Side-chain changes in a minibinder against a DUF3299 domain-containing protein

The target, a DUF3299 domain-containing protein from Bacteroidota: MKKLLVILFISLVSNPVMAQKVVPWELLAVPYSTTPDGLYEPQFPSYLDPYELQEVVLQGYLVPVDVEGSQYALSRYAFSSCFFCGNAAPNTVVELVFKERPDALITDQFVVVRGLLVLNKKDPYRLFFILKNVEFAG

The starting binder, 69 residues long: SRYFSRYILYKIQMYLFALFVNTPEAYELYKKYNKRLEEVKGDPVAENKVGEEFKKEGQELVEKIKAQQ

Predicted complex (target, then binder):
Amino acid sequence: MKKLLVILFISLVSNPVMAQKVVPWELLAVPYSTTPDGLYEPQFPSYLDPYELQEVVLQGYLVPVDVEGSQYALSRYAFSSCFFCGNAAPNTVVELVFKERPDALITDQFVVVRGLLVLNKKDPYRLFFILKNVEFAG
Amino acid sequence: SRYFSRYILYKIQMYLFALFVNTPEAYELYKKYNKRLEEVKGDPVAENKVGEEFKKEGQELVEKIKAQQ
């Protein structure tokens, strides 16, 4: 509750937004295909070009990738809604590379983050979307 | 390589399953499959097979728990 109120405050009292680009999940909902072996082939439509390698603001649920709390993802959906999702789509999560690693494990909290948006066109072991130099925006 | 693995998505799914279900059986299932997934990292076909087996067993466990409530 308190953390949600802090996030909402940021949207109301933010400083002048020069080059700040808020990207809704609907923009990240890119098409992709799946092979019979369960591999993905993403497509990145040209409407994403203005955001590639730009600082953007994303919002979603913070999800640890490992028990050590060293890697995180941002999820469109709360994990209580997704934990039995057999086909969690790669376009509903963004890999987060924090500028400074969070001091404590943070789970299932709705957060606002900013960072450099990377459209991953090459590395098959990373998500379609990677946000680098990530900081909490709230 | 043109095709992307599901490795990270399976890692997220396995961890969230244990955290949300929060029973001894769920944590055991997580530990079992997290180990199996790490053992096959770098082989996308094997990774997918492990991840799909986890989803099946995880679903079965959840149905068992719901039936007990």
């Amino acid at each position: 509750m308190k953390k949600l109120l802090v996030i909402l405050f940021i949207s109301l009292v933010s400083n002048p937004v020069m080059a700040q680009k808020v990207v809704p999940w609907e923009l990240l909902a890119v098409p992709y295909s799946t092979t019979p072996d369960g591999l993905y082939e993403p497509q990145f439509p040209s409407y994403l070009d203005p955001y590639e390698l730009q600082e953007v603001v994303l919002q979603g649920y913070l999800v640890p990738v490992d028990v050590e709390g060293s890697q995180y993802a941002l999820s469109r959906y709360a994990f209580s809604s997704c934990f039995f999702c057999g086909n969690a789509a790669p376009n509903t999560v963004v890999e987060l590379v924090f500028k400074e690693r969070p001091d404590a494990l943070i789970t299932d909290q709705f957060v606002v983050v900013r960072g450099l948006l990377v459209l991953n066109k090459k590395d098959p072991y990373r998500l379609f979307f990677i946000l680098k130099n990530v900081e909490f925006a709230g | 390589s043109r095709y992307f693995s599901r490795y990270i998505l399976y890692k997220i799914q396995m961890y969230l399953f244990a955290l949300f279900v929060n029973t001894p059986e769920a944590y055991e299932l997580y530990k079992k499959y997290n180990k199996r997934l790490e053992e096959v990292k770098g082989d996308p076909v094997a990774e997918n097979k492990v991840g799909e087996e986890f989803k099946k067993e995880g679903q079965e466990l959840v149905e068992k728990i719901k039936a007990q409530q």

The site combines an exposed strand edge with a largely hydrophobic surface. The binder's N-terminal loop makes backbone hydrogen bonds with target Tyr40 and Pro124, its first helix runs from target Leu127 past Val65 to Phe79, and its third helix reaches target Asp37 and Phe84. All structures and outcomes here are model predictions, not experimental results. Each variant is made from and compared with the baseline, the best design so far.

1. Changing binder Asn48 to Lys gives a predicted loss. In the third helix, the asparagine hydrogen-bonds to the backbone of target Asp37. Lysine may be too long to preserve that bond, although the variant cannot be placed reliably on the target.

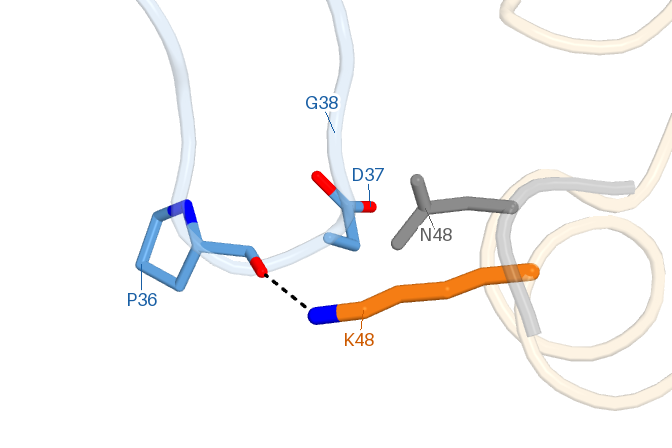
Asn48 to Lys near target Asp37, with the old side chain gray, the new one orange and target residues blue. Throughout, dashed lines are the polar contacts of just the one model drawn; only those that persist from model to model count as bonds in the text.

2. With binder Arg6 changed to Leu, predicted affinity falls sharply. This arginine begins the first helix and hydrogen-bonds to target Tyr40 and the Gly38 backbone. The new binding geometry is uncertain, but a leucine side chain can make neither bond.

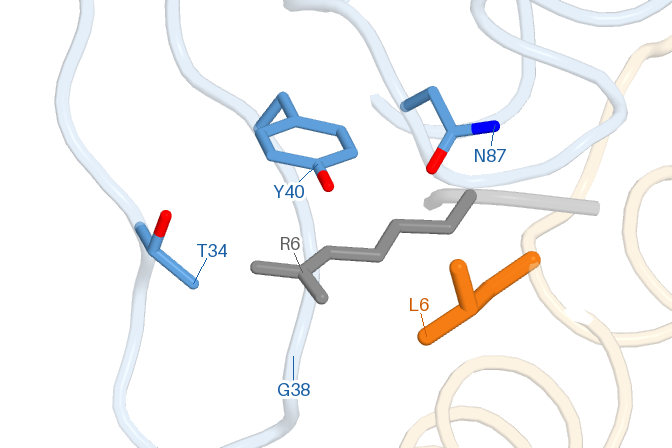
Arg6 to Leu, with target Gly38 and Tyr40.

3. The variant changing binder Leu9 to Val is expected to be a weaker binder. Leucine extends from the first helix to target Tyr40, Pro90 and Leu127. No dependable structure emerges, but valine's shorter reach and lower helix propensity are plausible causes.

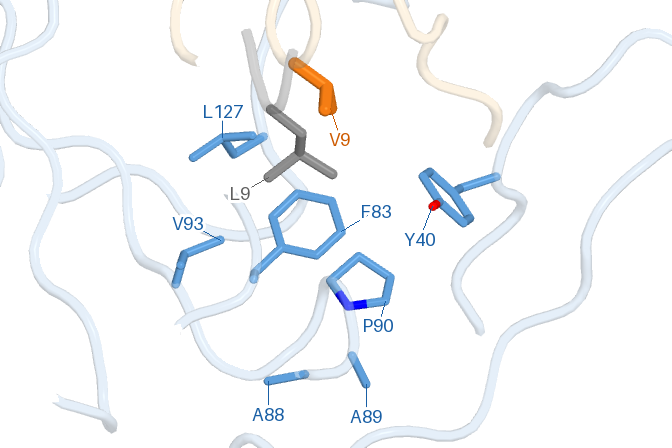
Leu9 to Val among target Tyr40, Pro90 and Leu127.

4. Changing binder Arg6 to His lowers predicted affinity. Histidine can form hydrogen bonds, perhaps explaining why it costs less than leucine, but it may not span target Gly38 and Tyr40 as arginine does. Its own contacts remain unresolved.

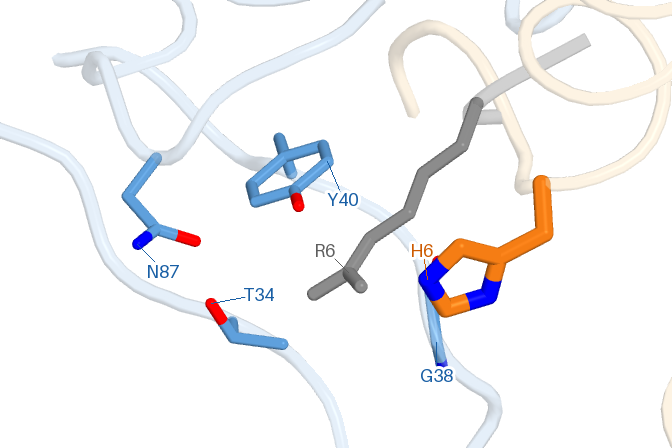
Arg6 to His beside target Gly38 and Tyr40.

5. Together, binder Tyr3 to Ile, Phe4 to Leu, Leu9 to Phe and Phe20 to Pro bring a large predicted loss. In the baseline, the two loop aromatics cover the target strand around Leu39 and Pro42, while the helix residues meet target Leu127 and Phe79, among others. Proline could distort the helix, but the complex is uncertain and no single change can be blamed.

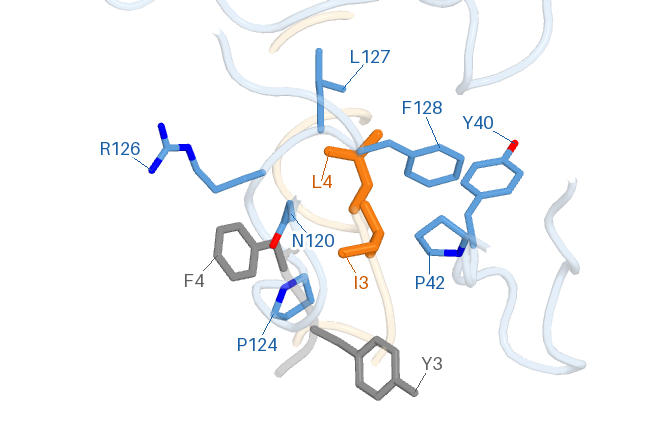
Phe4 to Leu and Tyr3 to Ile near target Tyr40, Pro42 and Phe128, with the old binder laid onto the new pose.

6. Changing binder Leu16 to Met yields a predicted gain. This first-helix position keeps target Val63 and Phe79 and adds Pro64, suggesting that a longer, flexible side chain follows the surface better. Elsewhere, binder Gln13 gains a hydrogen bond to the target Phe83 backbone, while binder Ser5 loses its side-chain bond to target Pro124. Met16 is carried forward.

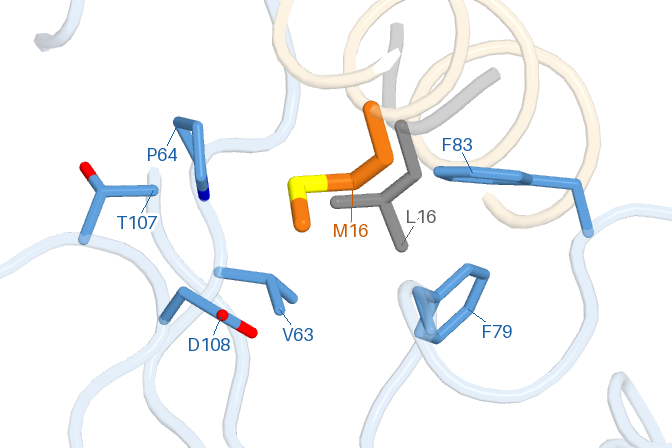
Leu16 to Met, with target Val63, Pro64 and Phe79.

7. When binder Tyr15 changes to Leu, predicted affinity rises. Both side chains lie against target Pro64, Asp66 and Val67, and binder Lys11 now meets target Val65. The contacts explain little, though leucine may fit more compactly or stabilize the first helix. Leu15 joins the baseline.

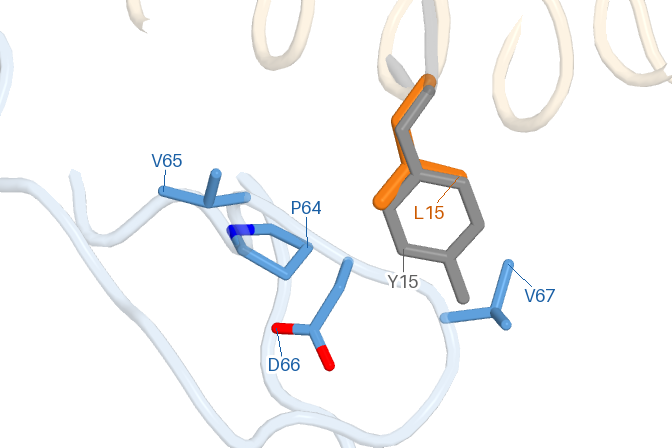
Tyr15 to Leu against target Pro64, Asp66 and Val67.

8. A variant combining binder Phe4 to Ile, Arg6 to Lys, Lys55 to Glu and Gly58 to Ala is expected to be a much weaker binder. Ile4 keeps the backbone bond to target Tyr40 but leaves the target loop around Asn120. Lys6 lacks arginine's hydrogen bond to target Gly38, and Glu55 loses touch with target Phe84. Binder Leu9 also shifts from target Tyr40, Pro90 and Leu127 toward Phe83 and Phe84. The individual costs cannot be separated here.

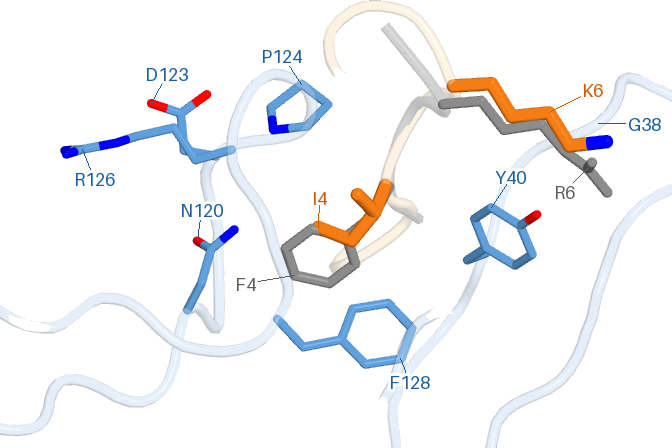
Phe4 to Ile and Arg6 to Lys, with target Gly38, Tyr40 and Phe128.

9. Changing binder Gly58 to Ala alone leaves predicted affinity about level. The added methyl on the third helix firms up a marginal contact with target Phe84, without evident benefit. The loss in variant 8 therefore probably involves its other changes. The baseline keeps glycine.

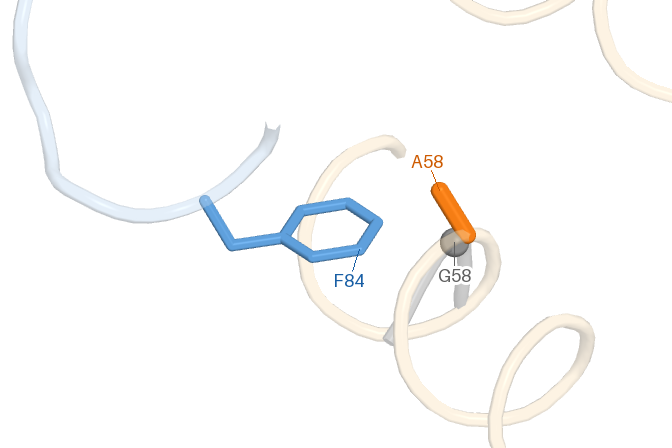
Gly58 to Ala beside target Phe84.

10. Changing binder Gly42 to Ile makes little predicted difference. This loop residue bonds to target Tyr125 through its backbone, which isoleucine can also do. Binder Tyr7, Lys41 and Glu47 lose their contacts with that tyrosine at no apparent net cost. The change is not kept.

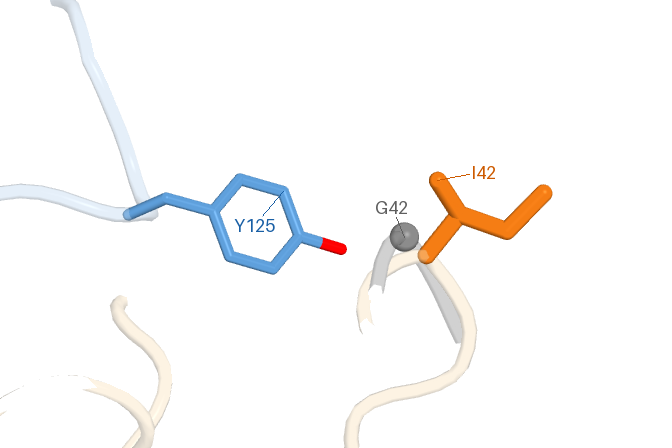
Gly42 to Ile next to target Tyr125.

11. Changing binder Lys11 to Tyr produces a predicted loss. From the first helix, lysine rests against target Val65, whereas tyrosine only grazes it. A flexible aliphatic stem may suit this spot better than a rigid ring, and a new hydrogen bond between binder Ser1 and target Glu41 does not compensate.

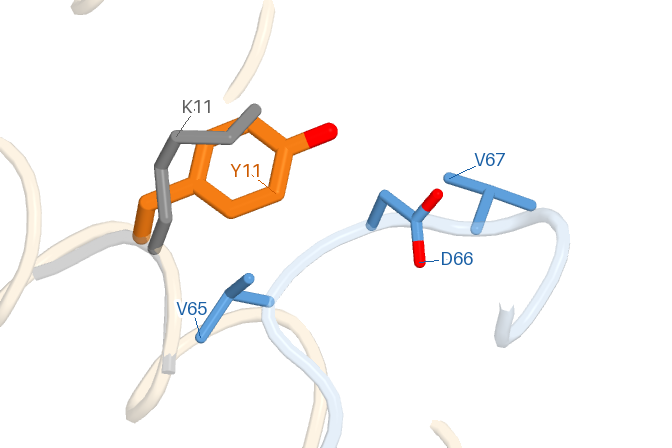
Lys11 to Tyr, with target Val65, Asp66 and Val67.

12. With binder Arg2 to Asn, Phe17 to Val, Phe20 to Pro and Tyr30 to Ile, predicted affinity falls steeply. Arg2 makes only glancing contact in the baseline, but Phe17 meets target Phe84, Phe20 meets target Ser80, Phe83 and Asp108, and Tyr30 in the second helix meets target Val67. Lost aromatic surface and a helical proline could both matter, though the resulting complex is too uncertain to say.

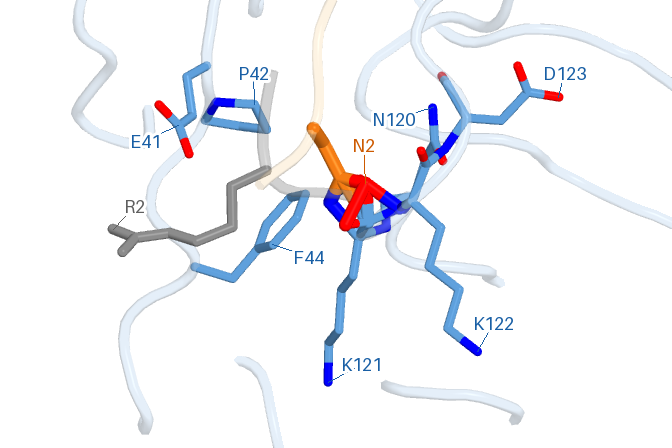
Arg2 to Asn near target Glu41, Pro42 and Lys121.

13. Changing binder Leu9 to Tyr causes a large predicted loss. Leucine nestles among target Tyr40, Ala88, Pro90, Val93 and Leu127, while tyrosine lies against Phe83 and Phe84 instead. Binder Ile8 and Ile12 also lose target Val65 and Phe79, respectively. Taken with the valine result, this suggests a pocket closely matched to leucine.

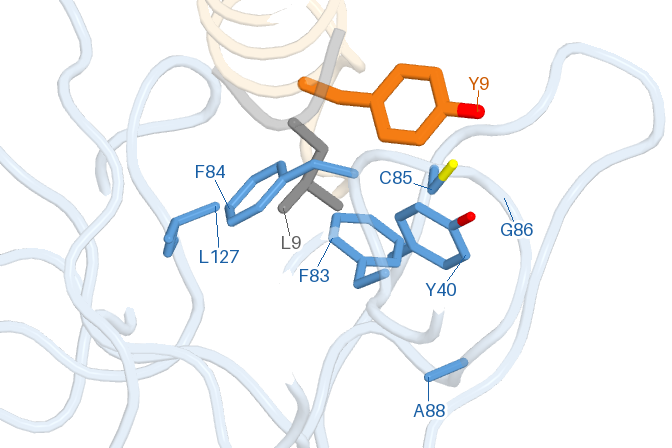
Leu9 to Tyr, with target Tyr40, Phe83, Phe84 and Leu127.

14. The variant changing binder Arg2 to Ile is expected to be a stronger binder. Arginine merely brushes the target strand, whereas isoleucine settles against the target loop from Lys121 to Pro124. Added nonpolar contact and less positive charge near two target lysines may both help. Binder Ser1 also gains a hydrogen bond to target Glu41. Ile2 enters the baseline.

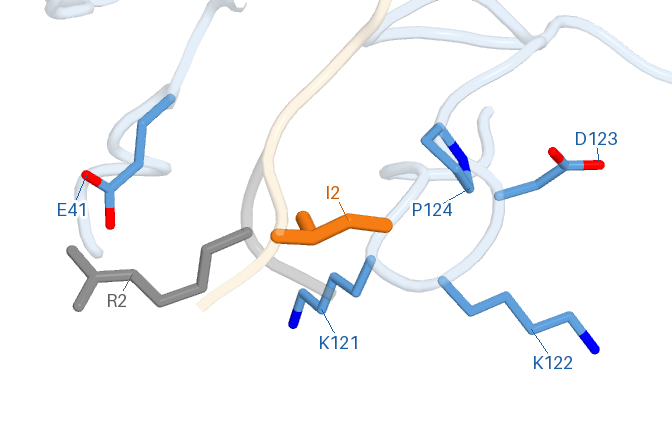
Arg2 to Ile beside target Lys121, Lys122, Asp123 and Pro124.

15. After binder Phe20 changes to Leu, predicted affinity is essentially unchanged. Leucine retains target Ser80 and Phe83 and adds Phe79, so this end of the first helix does not seem to need a ring. The baseline stays as it is.

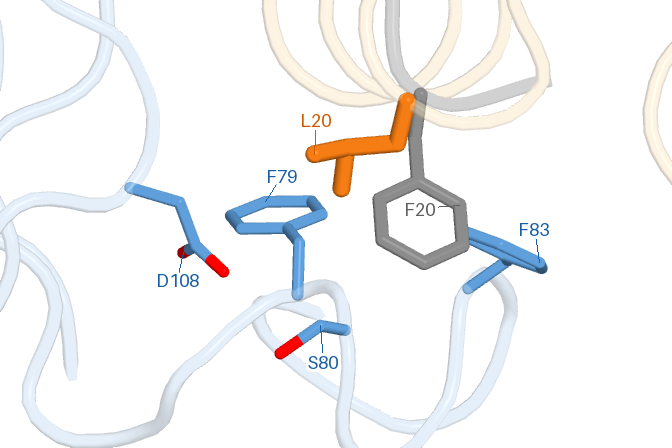
Phe20 to Leu against target Phe79, Ser80 and Phe83.

16. Combining binder Phe4 to Ile, Gln13 to Glu, Phe20 to Leu and Asp43 to Asn gives a predicted gain. Ile4 touches less of the target but keeps Pro42, Phe128 and the backbone bond to Tyr40. Glu13 trades a hydrogen bond to target Phe83 and contact with Phe84 for contact with Gly86. Leu20 meets target Phe79 and Ser80, and loop residue 43 still only skims target Tyr125. Binder Lys55 and Val62 gain target Gly86 and Phe83, respectively. The contacts single out no cause, and all four changes are kept.

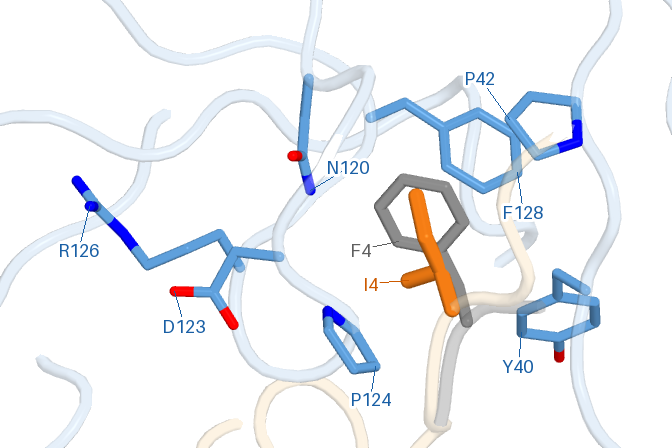
Phe4 to Ile, with target Tyr40, Pro42 and Phe128.

Variant 16 is the best design overall and is expected to be a much stronger binder than the start. It carries Arg2 to Ile, Phe4 to Ile, Gln13 to Glu, Tyr15 to Leu, Leu16 to Met, Phe20 to Leu and Asp43 to Asn.

Its sequence: SIYISRYILYKIEMLMFALLVNTPEAYELYKKYNKRLEEVKGNPVAENKVGEEFKKEGQELVEKIKAQQ

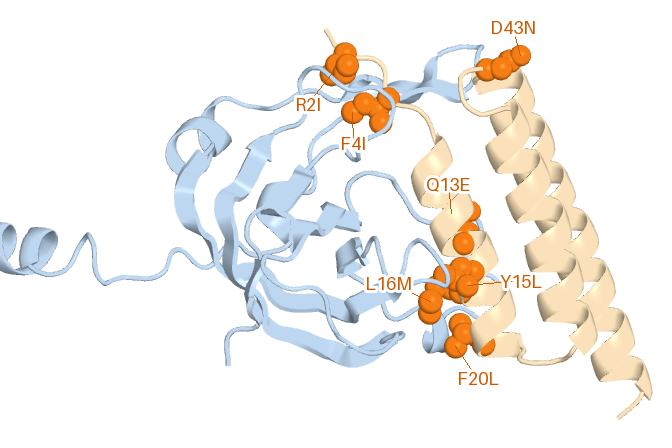
The final complex, with the target pale blue, the binder pale orange and side chains that differ from the start as orange spheres.

Against this target, the predictions favor an N-terminal loop whose backbone bonds to target Tyr40 and Pro124, with isoleucine at binder position 2 and a hydrophobic residue at 4. Along the first helix, they favor arginine at 6 for hydrogen bonding to target Tyr40, leucine at 9 for the pocket by target Leu127, lysine over tyrosine at 11, and leucine at 15 with methionine at 16 around target Pro64. In the third helix, asparagine at 48 suits the target Asp37 backbone better than lysine. Binder position 20 accepts leucine or phenylalanine, and 42 and 58 tolerate the changes tried. The predictions argue against shortening binder Arg6, shrinking or enlarging Leu9, and, on evidence from combined changes only, placing proline at 20.